# Minibinder substitutions against the mitochondrial 10 kDa heat shock protein

Target sequence: MAGQAFRKFLPLFDRVLVERSAAETVTKGGIMLPEKSQGKVLQATVVAVGSGSKGKTGEIQPVSVKVGDKVLLPEYGGTKVVLDDKDYFLFRDGDILGKYVD

Starting binder sequence: SEEMYQRYARELREELISRLEELIEETDDEDLKKEAEEFKEEVEENPDFLEEASDEKQARAIEIYNKMQ

Predicted complex (target, then binder):
Amino acid sequence: MAGQAFRKFLPLFDRVLVERSAAETVTKGGIMLPEKSQGKVLQATVVAVGSGSKGKTGEIQPVSVKVGDKVLLPEYGGTKVVLDDKDYFLFRDGDILGKYVD
Amino acid sequence: SEEMYQRYARELREELISRLEELIEETDDEDLKKEAEEFKEEVEENPDFLEEASDEKQARAIEIYNKMQ
């Protein structure tokens, strides 16, 4: 079932829209993290996916992830998308490094 | 088959153009209107534009489409 925030619009082709996980500013024990140690968050949740890309024989090659997957992003790349005053990021399916499994 | 992908690509292009036309007609935001008109022209001039679009243009298309309230 698609996410409610994106029922009106889907990413095109092989693009995947993600929401980055929140950066932690305090450790689990309540210790304040230094600002330098608050690096870019590379974990994200997939919120919308395109239908896929062109396969070798013209079929639709689906993207490798689905809505709700937790994924690992590359350190660089991605394009910011602002929807309803909230930040999301657009990546190509092929640039996502992996997805987390239980 | 190649027919399935081509139909998918054509339908997405046609849907986006239709939504841009609605935005152009309905918006009072002149900057948004100008941007939507320029984007529509790019899509109309090259049938492969959406497939070839940079990630930045795809992100902008999503933002424009979602502003069609």

The site on the target, the mitochondrial 10 kDa heat shock protein, includes a largely hydrophobic loop from Phe6 to Phe13, a stretch from Ser51 to Ile60, and strands carrying Arg15, Thr79 to Leu83, Leu90 and Arg92. The binder is a helical protein of 69 residues that starts without a reliably predicted position on the target.

All structures and outcomes here are computed, so each verdict reflects a predicted interface and not an experiment. Each mutant is made from, and compared with, the incumbent, meaning the best design so far.

## Helices 1 and 3 and the loop before helix 3

The first mutant carries Y65F in helix 3, where the partners of Tyr65 are unknown because the starting design cannot be placed with confidence. It ranks about the same and is not kept. Phe65, which lacks only the hydroxyl, finds no consistent partner on the target.

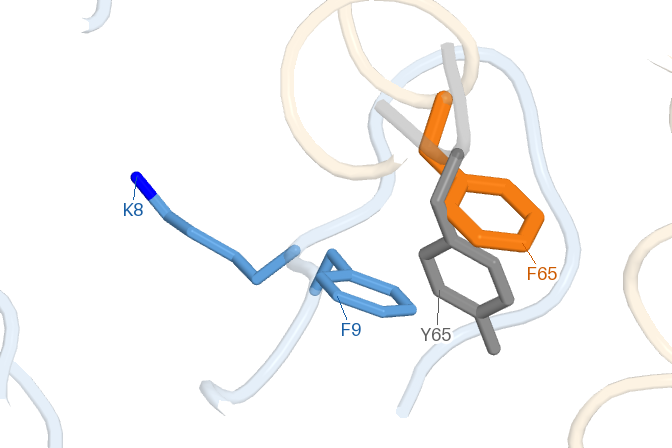
Y65F near target Lys8 and Phe9, with the old side chain in gray, the new one in orange and target residues in blue. In every panel, a dashed line is a polar contact in that particular model; the text follows the consensus of the predictions, so the two can differ.

D55W, Q58Y and A59Y put aromatic rings at helix 3 positions with no established contacts. The modelled interaction gets weaker. The binder's placement stays uncertain, so the loss cannot be traced to any one ring.

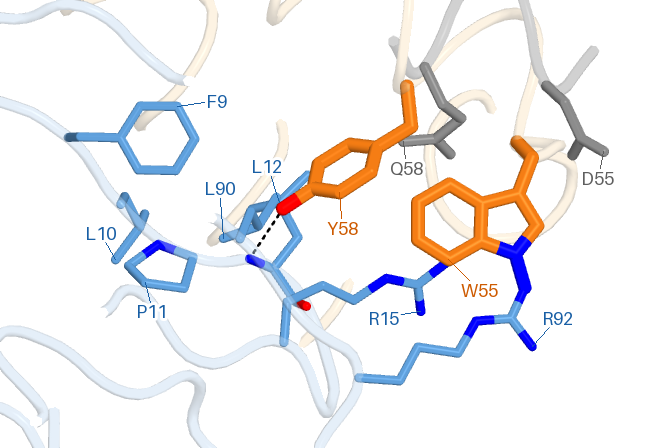
D55W and Q58Y, with the incumbent overlaid on the mutant's pose, beside target Phe9, Leu10, Pro11, Leu12, Arg15, Leu90 and Arg92.

In helix 1, Y5A and Y8T replace tyrosines with small side chains, while L12F enlarges a leucine; the original contacts are again unknown. This mutant ranks worse. Losing aromatic surface may contribute, but there is no dependable complex in which to check that.

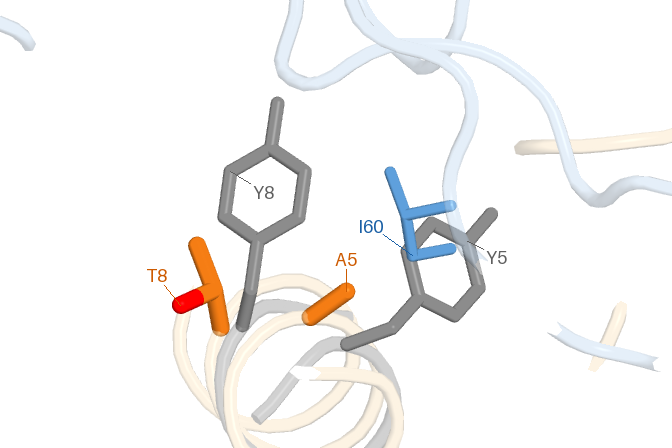
Y8T and Y5A near target Ile60, with the incumbent overlaid on the mutant's pose.

E51D shortens an acidic side chain of unknown contacts in the binder loop before helix 3. The ranking hardly moves, and the starting design remains the incumbent. The charge is preserved, and the docking is still unresolved.

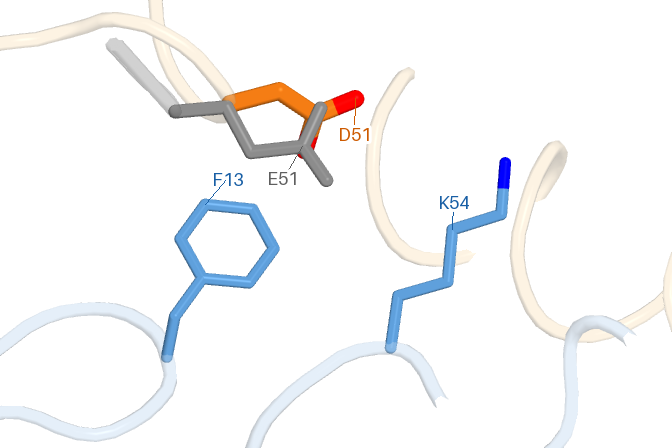
E51D with target Phe13 and Lys54.

I62K exchanges a hydrophobic helix 3 residue, with no assigned partner, for a flexible, positively charged one. The result is a weaker modelled interaction. The position may prefer a nonpolar side chain, though no trustworthy pose supports that reading.

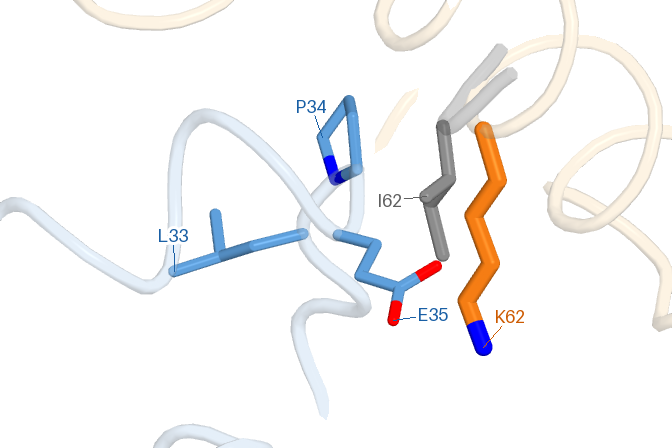
I62K near target Leu33, Pro34 and Glu35, with the incumbent overlaid on the mutant's pose.

The next mutant combines E2H in helix 1 with I62W and Y65W in helix 3, on the same unplaced design. It ranks worse. The tryptophans do not settle the binder onto the target, and the individual effects cannot be separated.

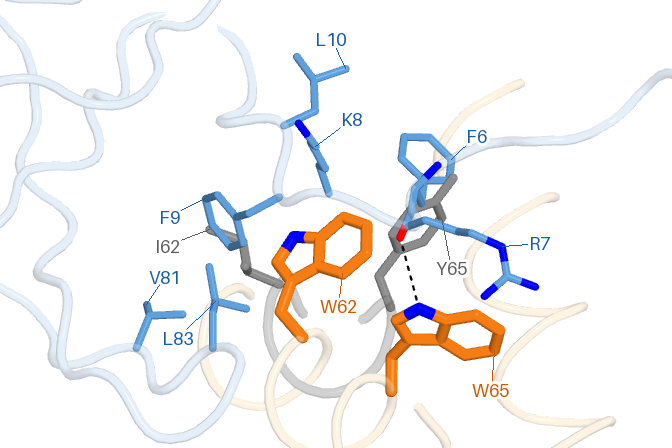
I62W and Y65W among target Phe6, Arg7, Lys8, Phe9, Leu10, Val81 and Leu83.

D55W and E63F turn acidic helix 3 residues, whose partners are undetermined, into aromatic ones. The modelled interaction weakens. No reliable pose emerges to explain it, and although both mutants containing D55W lose ground, neither tests it alone.

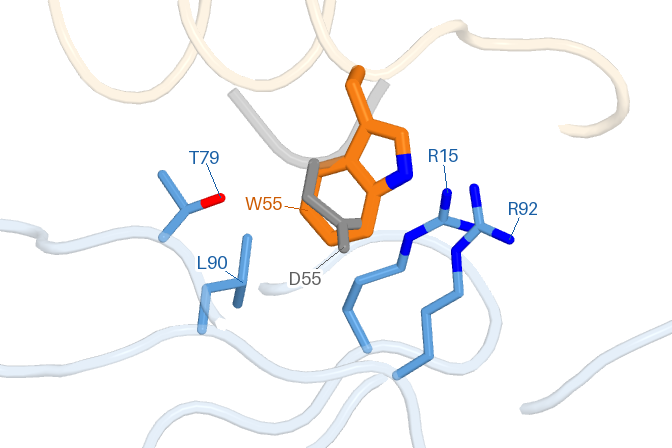
D55W with target Arg15, Thr79, Leu90 and Arg92.

L50I moves the branch point of a binder loop side chain whose contacts are likewise undefined. The mutant ranks level with the starting design, which stays the incumbent. Size and hydrophobicity are much the same, as is the doubt over placement.

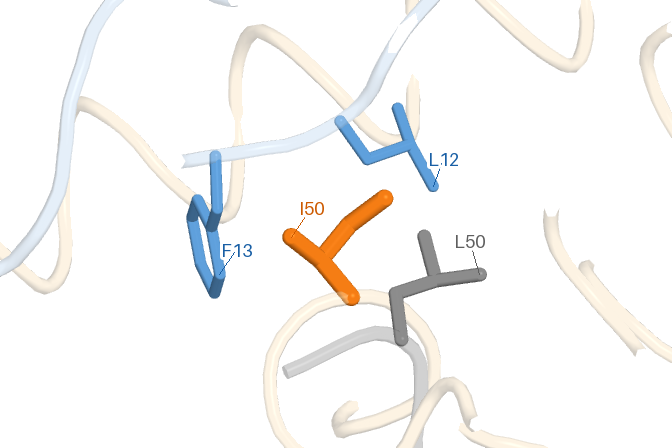
L50I beside target Leu12 and Phe13.

N66F replaces a small polar residue near the end of helix 3, with no known partner, by a hydrophobic ring. This mutant ranks better and becomes the incumbent. The binder now has a credible pose, in which Phe66 rests against target Leu83 and Asp84. The ring probably supplies a nonpolar anchor that asparagine cannot, and as the only substitution it takes the credit.

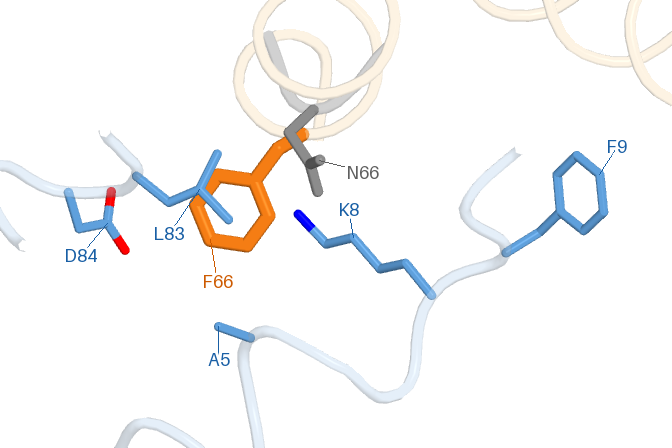
N66F with target Ala5, Lys8, Phe9, Leu83 and Asp84.

## Helix 2 and the region around the target's arginines

E42I alters helix 2, where Glu42 makes no persistent contact with the target. The modelled interaction is essentially unchanged, and the substitution is dropped. Ile42 finds no partner either, which likely explains the indifference. Elsewhere, binder Leu50 shifts from target Phe13 to Pro11, and binder Gln69 leaves target Lys8.

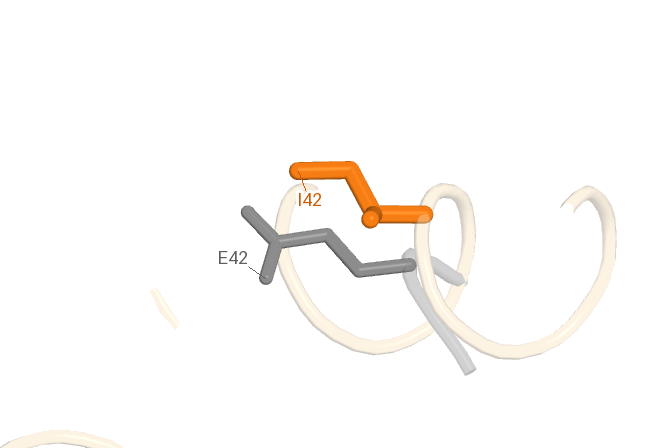
E42I, with no target residue near enough to be drawn.

D55N removes the charge from binder Asp55, which forms salt bridges with target Arg15 and Arg92. The ranking holds steady, so Asp55 stays. Asn55 hydrogen-bonds to target Arg15, suggesting that a neutral polar contact can stand in for the charge pairing here.

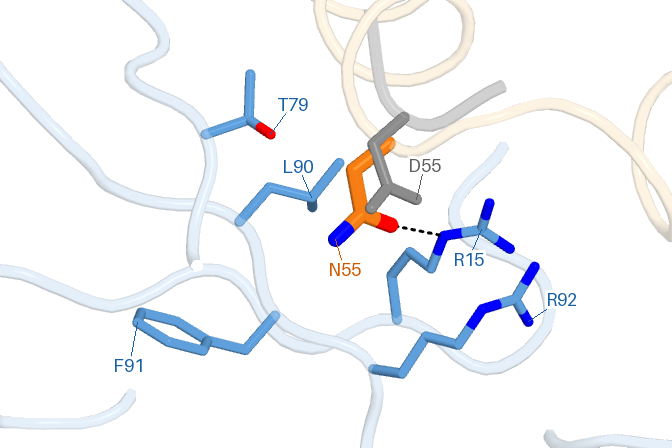
D55N with target Arg15, Thr79, Leu90, Phe91 and Arg92.

R19Q, L50V and Q58Y arrive together. In the incumbent, Arg19 has no regular partner, Leu50 lies against target Phe13 and makes a backbone hydrogen bond to target Arg15, and Gln58 touches target Arg15 and Leu90 while hydrogen-bonding to the backbone of target Pro11. The modelled interaction gets far stronger, and all three are carried forward.

Gln19 now meets target Phe9, and Val50 keeps the leucine's contacts. Tyr58 retains the bond to target Pro11 and sits against target Leu12 and Arg15. Binder Glu51 and Ala53 gain backbone hydrogen bonds to target Arg92, while some packing by helices 1 and 3 shifts or is lost. A better seated loop and a ring that both packs and hydrogen-bonds are plausible causes, but no substitution is isolated, and Q58Y also appears in an earlier mutant that ranks worse.

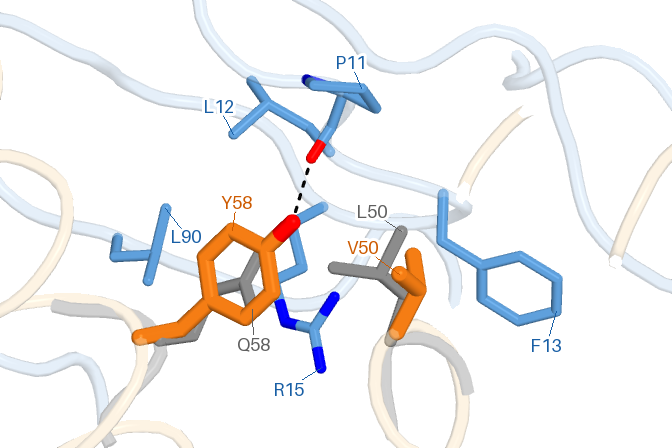
Q58Y and L50V with target Pro11, Leu12, Phe13, Arg15 and Leu90.

Q19F and A53E change binder Gln19, which touches target Phe9, and binder Ala53, which makes backbone hydrogen bonds to target Arg15 and Arg92. The pair ranks far worse and is discarded. Phe19 has no stable contact. Glu53 forms a salt bridge with target Arg92, but the backbone bonds at this position disappear, as does the one from binder Val50 to target Arg15. The charge pair and some new packing elsewhere seem poor compensation for a disturbed loop, although Q19F may share the blame.

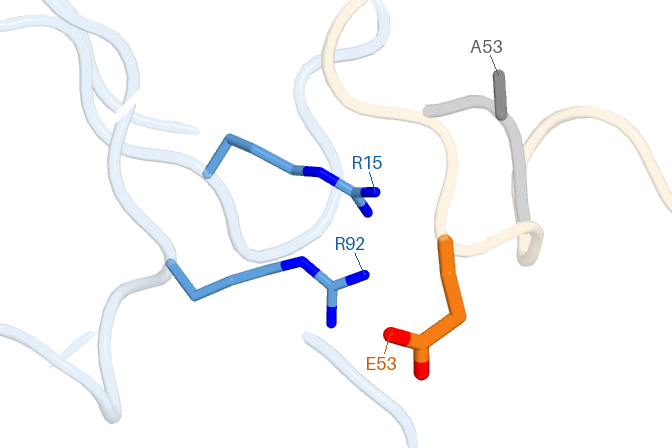
A53E with target Arg15 and Arg92, the incumbent overlaid on the mutant's pose.

## The helices along the target's N-terminal loop

L16I reshapes a helix 1 residue lying on target Leu10 and Pro11, and E52Q neutralizes a loop residue that only grazes target Arg92. The mutant ranks better and takes over as incumbent. Both new residues keep their predecessors' contacts, while binder Ile62 gains target Leu12 and binder Tyr5 loses target Gly58. A subtly improved fit is possible, but the contacts do not show why the pair helps or which substitution matters.

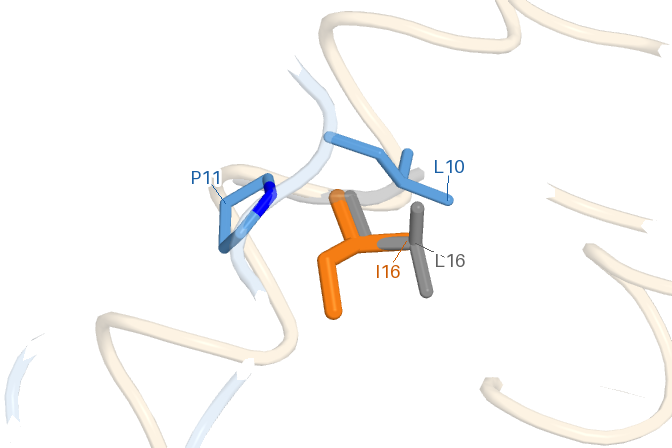
L16I against target Leu10 and Pro11.

Y8F takes the hydroxyl off binder Tyr8, which nestles among target Phe13, Ser51, Gly52 and Ile60 and hydrogen-bonds to the Gly52 backbone. The modelled interaction becomes far weaker, so the tyrosine stays. With Phe8, the binder can no longer be placed reliably. Since nothing else is altered, the hydroxyl's bond probably fixes the ring in place and helps orient the whole binder.

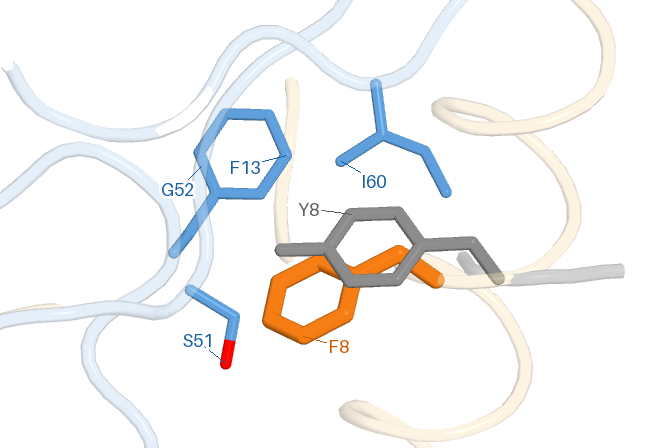
Y8F with target Phe13, Ser51, Gly52 and Ile60, the mutant overlaid on the incumbent's pose.

A9L in helix 1 and E30P in helix 2 both replace residues without lasting target contacts. Together they rank worse and are set aside. Leu9 reaches target Phe13, and binder Tyr58 and Gln69 add packing, but binder Ile62 loses target Phe9. Leucine may crowd the interface, or proline, which lacks a backbone amide hydrogen, may disturb helix 2; the contacts do not decide between these.

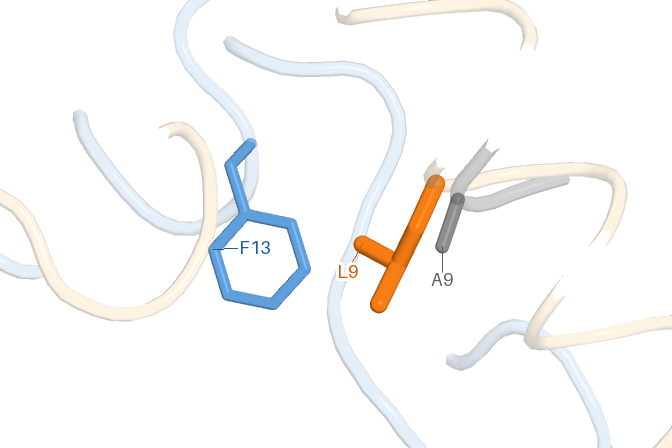
A9L beside target Phe13.

K34R and E41A, at helix 2 positions that do not engage the target, accompany Y65F. In this incumbent, Tyr65 lies along target Lys8, Phe9 and Leu10. The modelled interaction gets weaker, leaving the incumbent in place. Phe65 contacts target Pro11 instead, and binder Val50, Glu51 and Ala53 lose backbone hydrogen bonds to the target's arginines. New salt bridges, from binder Glu22 and Glu26 to target Arg7 and from binder Asp55 to target Arg15, apparently fail to offset this.

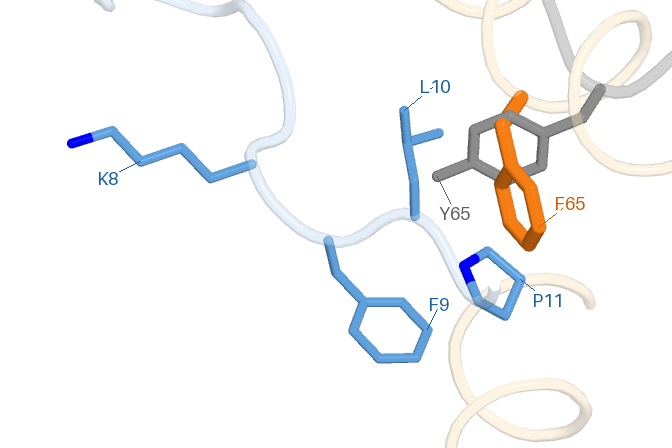
Y65F with target Lys8, Phe9, Leu10 and Pro11.

Another mutant pairs Y65F with E56K, changing the same tyrosine and reversing the charge of a helix 3 residue that just brushes target Thr79. It ranks worse and is not adopted. Lys56 has no steady partner, and Phe65 keeps target Phe9 and Leu10 but loses Lys8. The same loop backbone bonds vanish, despite added contacts at binder Asp55 and Ile62. That repetition casts suspicion on Y65F, but its only test alone is neutral, in the unplaced starting design. The hydroxyl may matter only once the binder is seated, or the accompanying substitutions may be responsible.

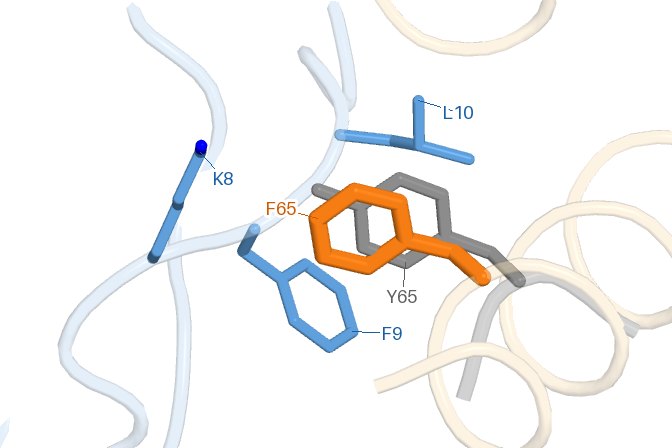
Y65F with target Lys8, Phe9 and Leu10.

## The whole interface

The best design carries L16I, R19Q, L50V, E52Q, Q58Y and N66F. It ranks far better than the start, and its interface is predicted with confidence.

Final binder sequence: SEEMYQRYARELREEIISQLEELIEETDDEDLKKEAEEFKEEVEENPDFVEQASDEKYARAIEIYFKMQ

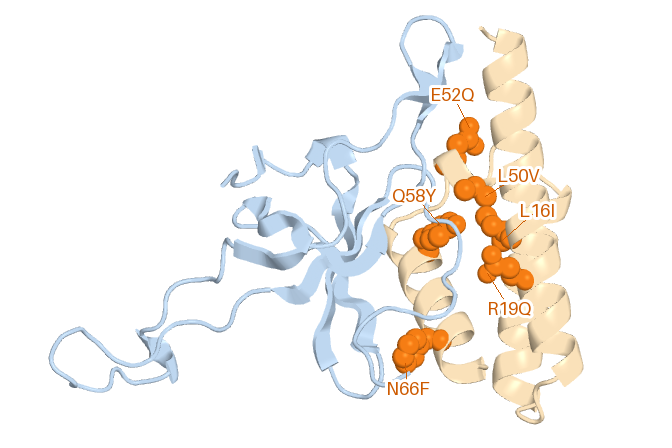
The final complex, with the target in pale blue, the binder in pale orange and side chains that differ from the start as orange spheres.

The predictions favor a binder that lines the target's N-terminal loop with hydrophobic side chains and adds aromatic anchors. The clearest evidence is for tyrosine at binder position 8, bonded to the backbone of target Gly52, and phenylalanine at 66, against target Leu83 and Asp84. Binder Leu12, Ile16 and Leu20 cover target Leu10, Pro11 and Phe13, while binder Ile62 sits among target Phe9, Leu12, Val81 and Leu90. Tyrosines at binder positions 58 and 65 and glutamine at 19 also appear suitable, though their support comes from combined substitutions.

At target Arg15 and Arg92, the models favor backbone hydrogen bonds from the binder loop at positions 50 to 53, with a branched hydrophobic residue at 50 and alanine at 53. Binder position 55 tolerates aspartate or asparagine. The predictions argue against removing the Tyr8 hydroxyl, adding bulky rings indiscriminately, or gaining salt bridges at the expense of the loop's backbone bonds.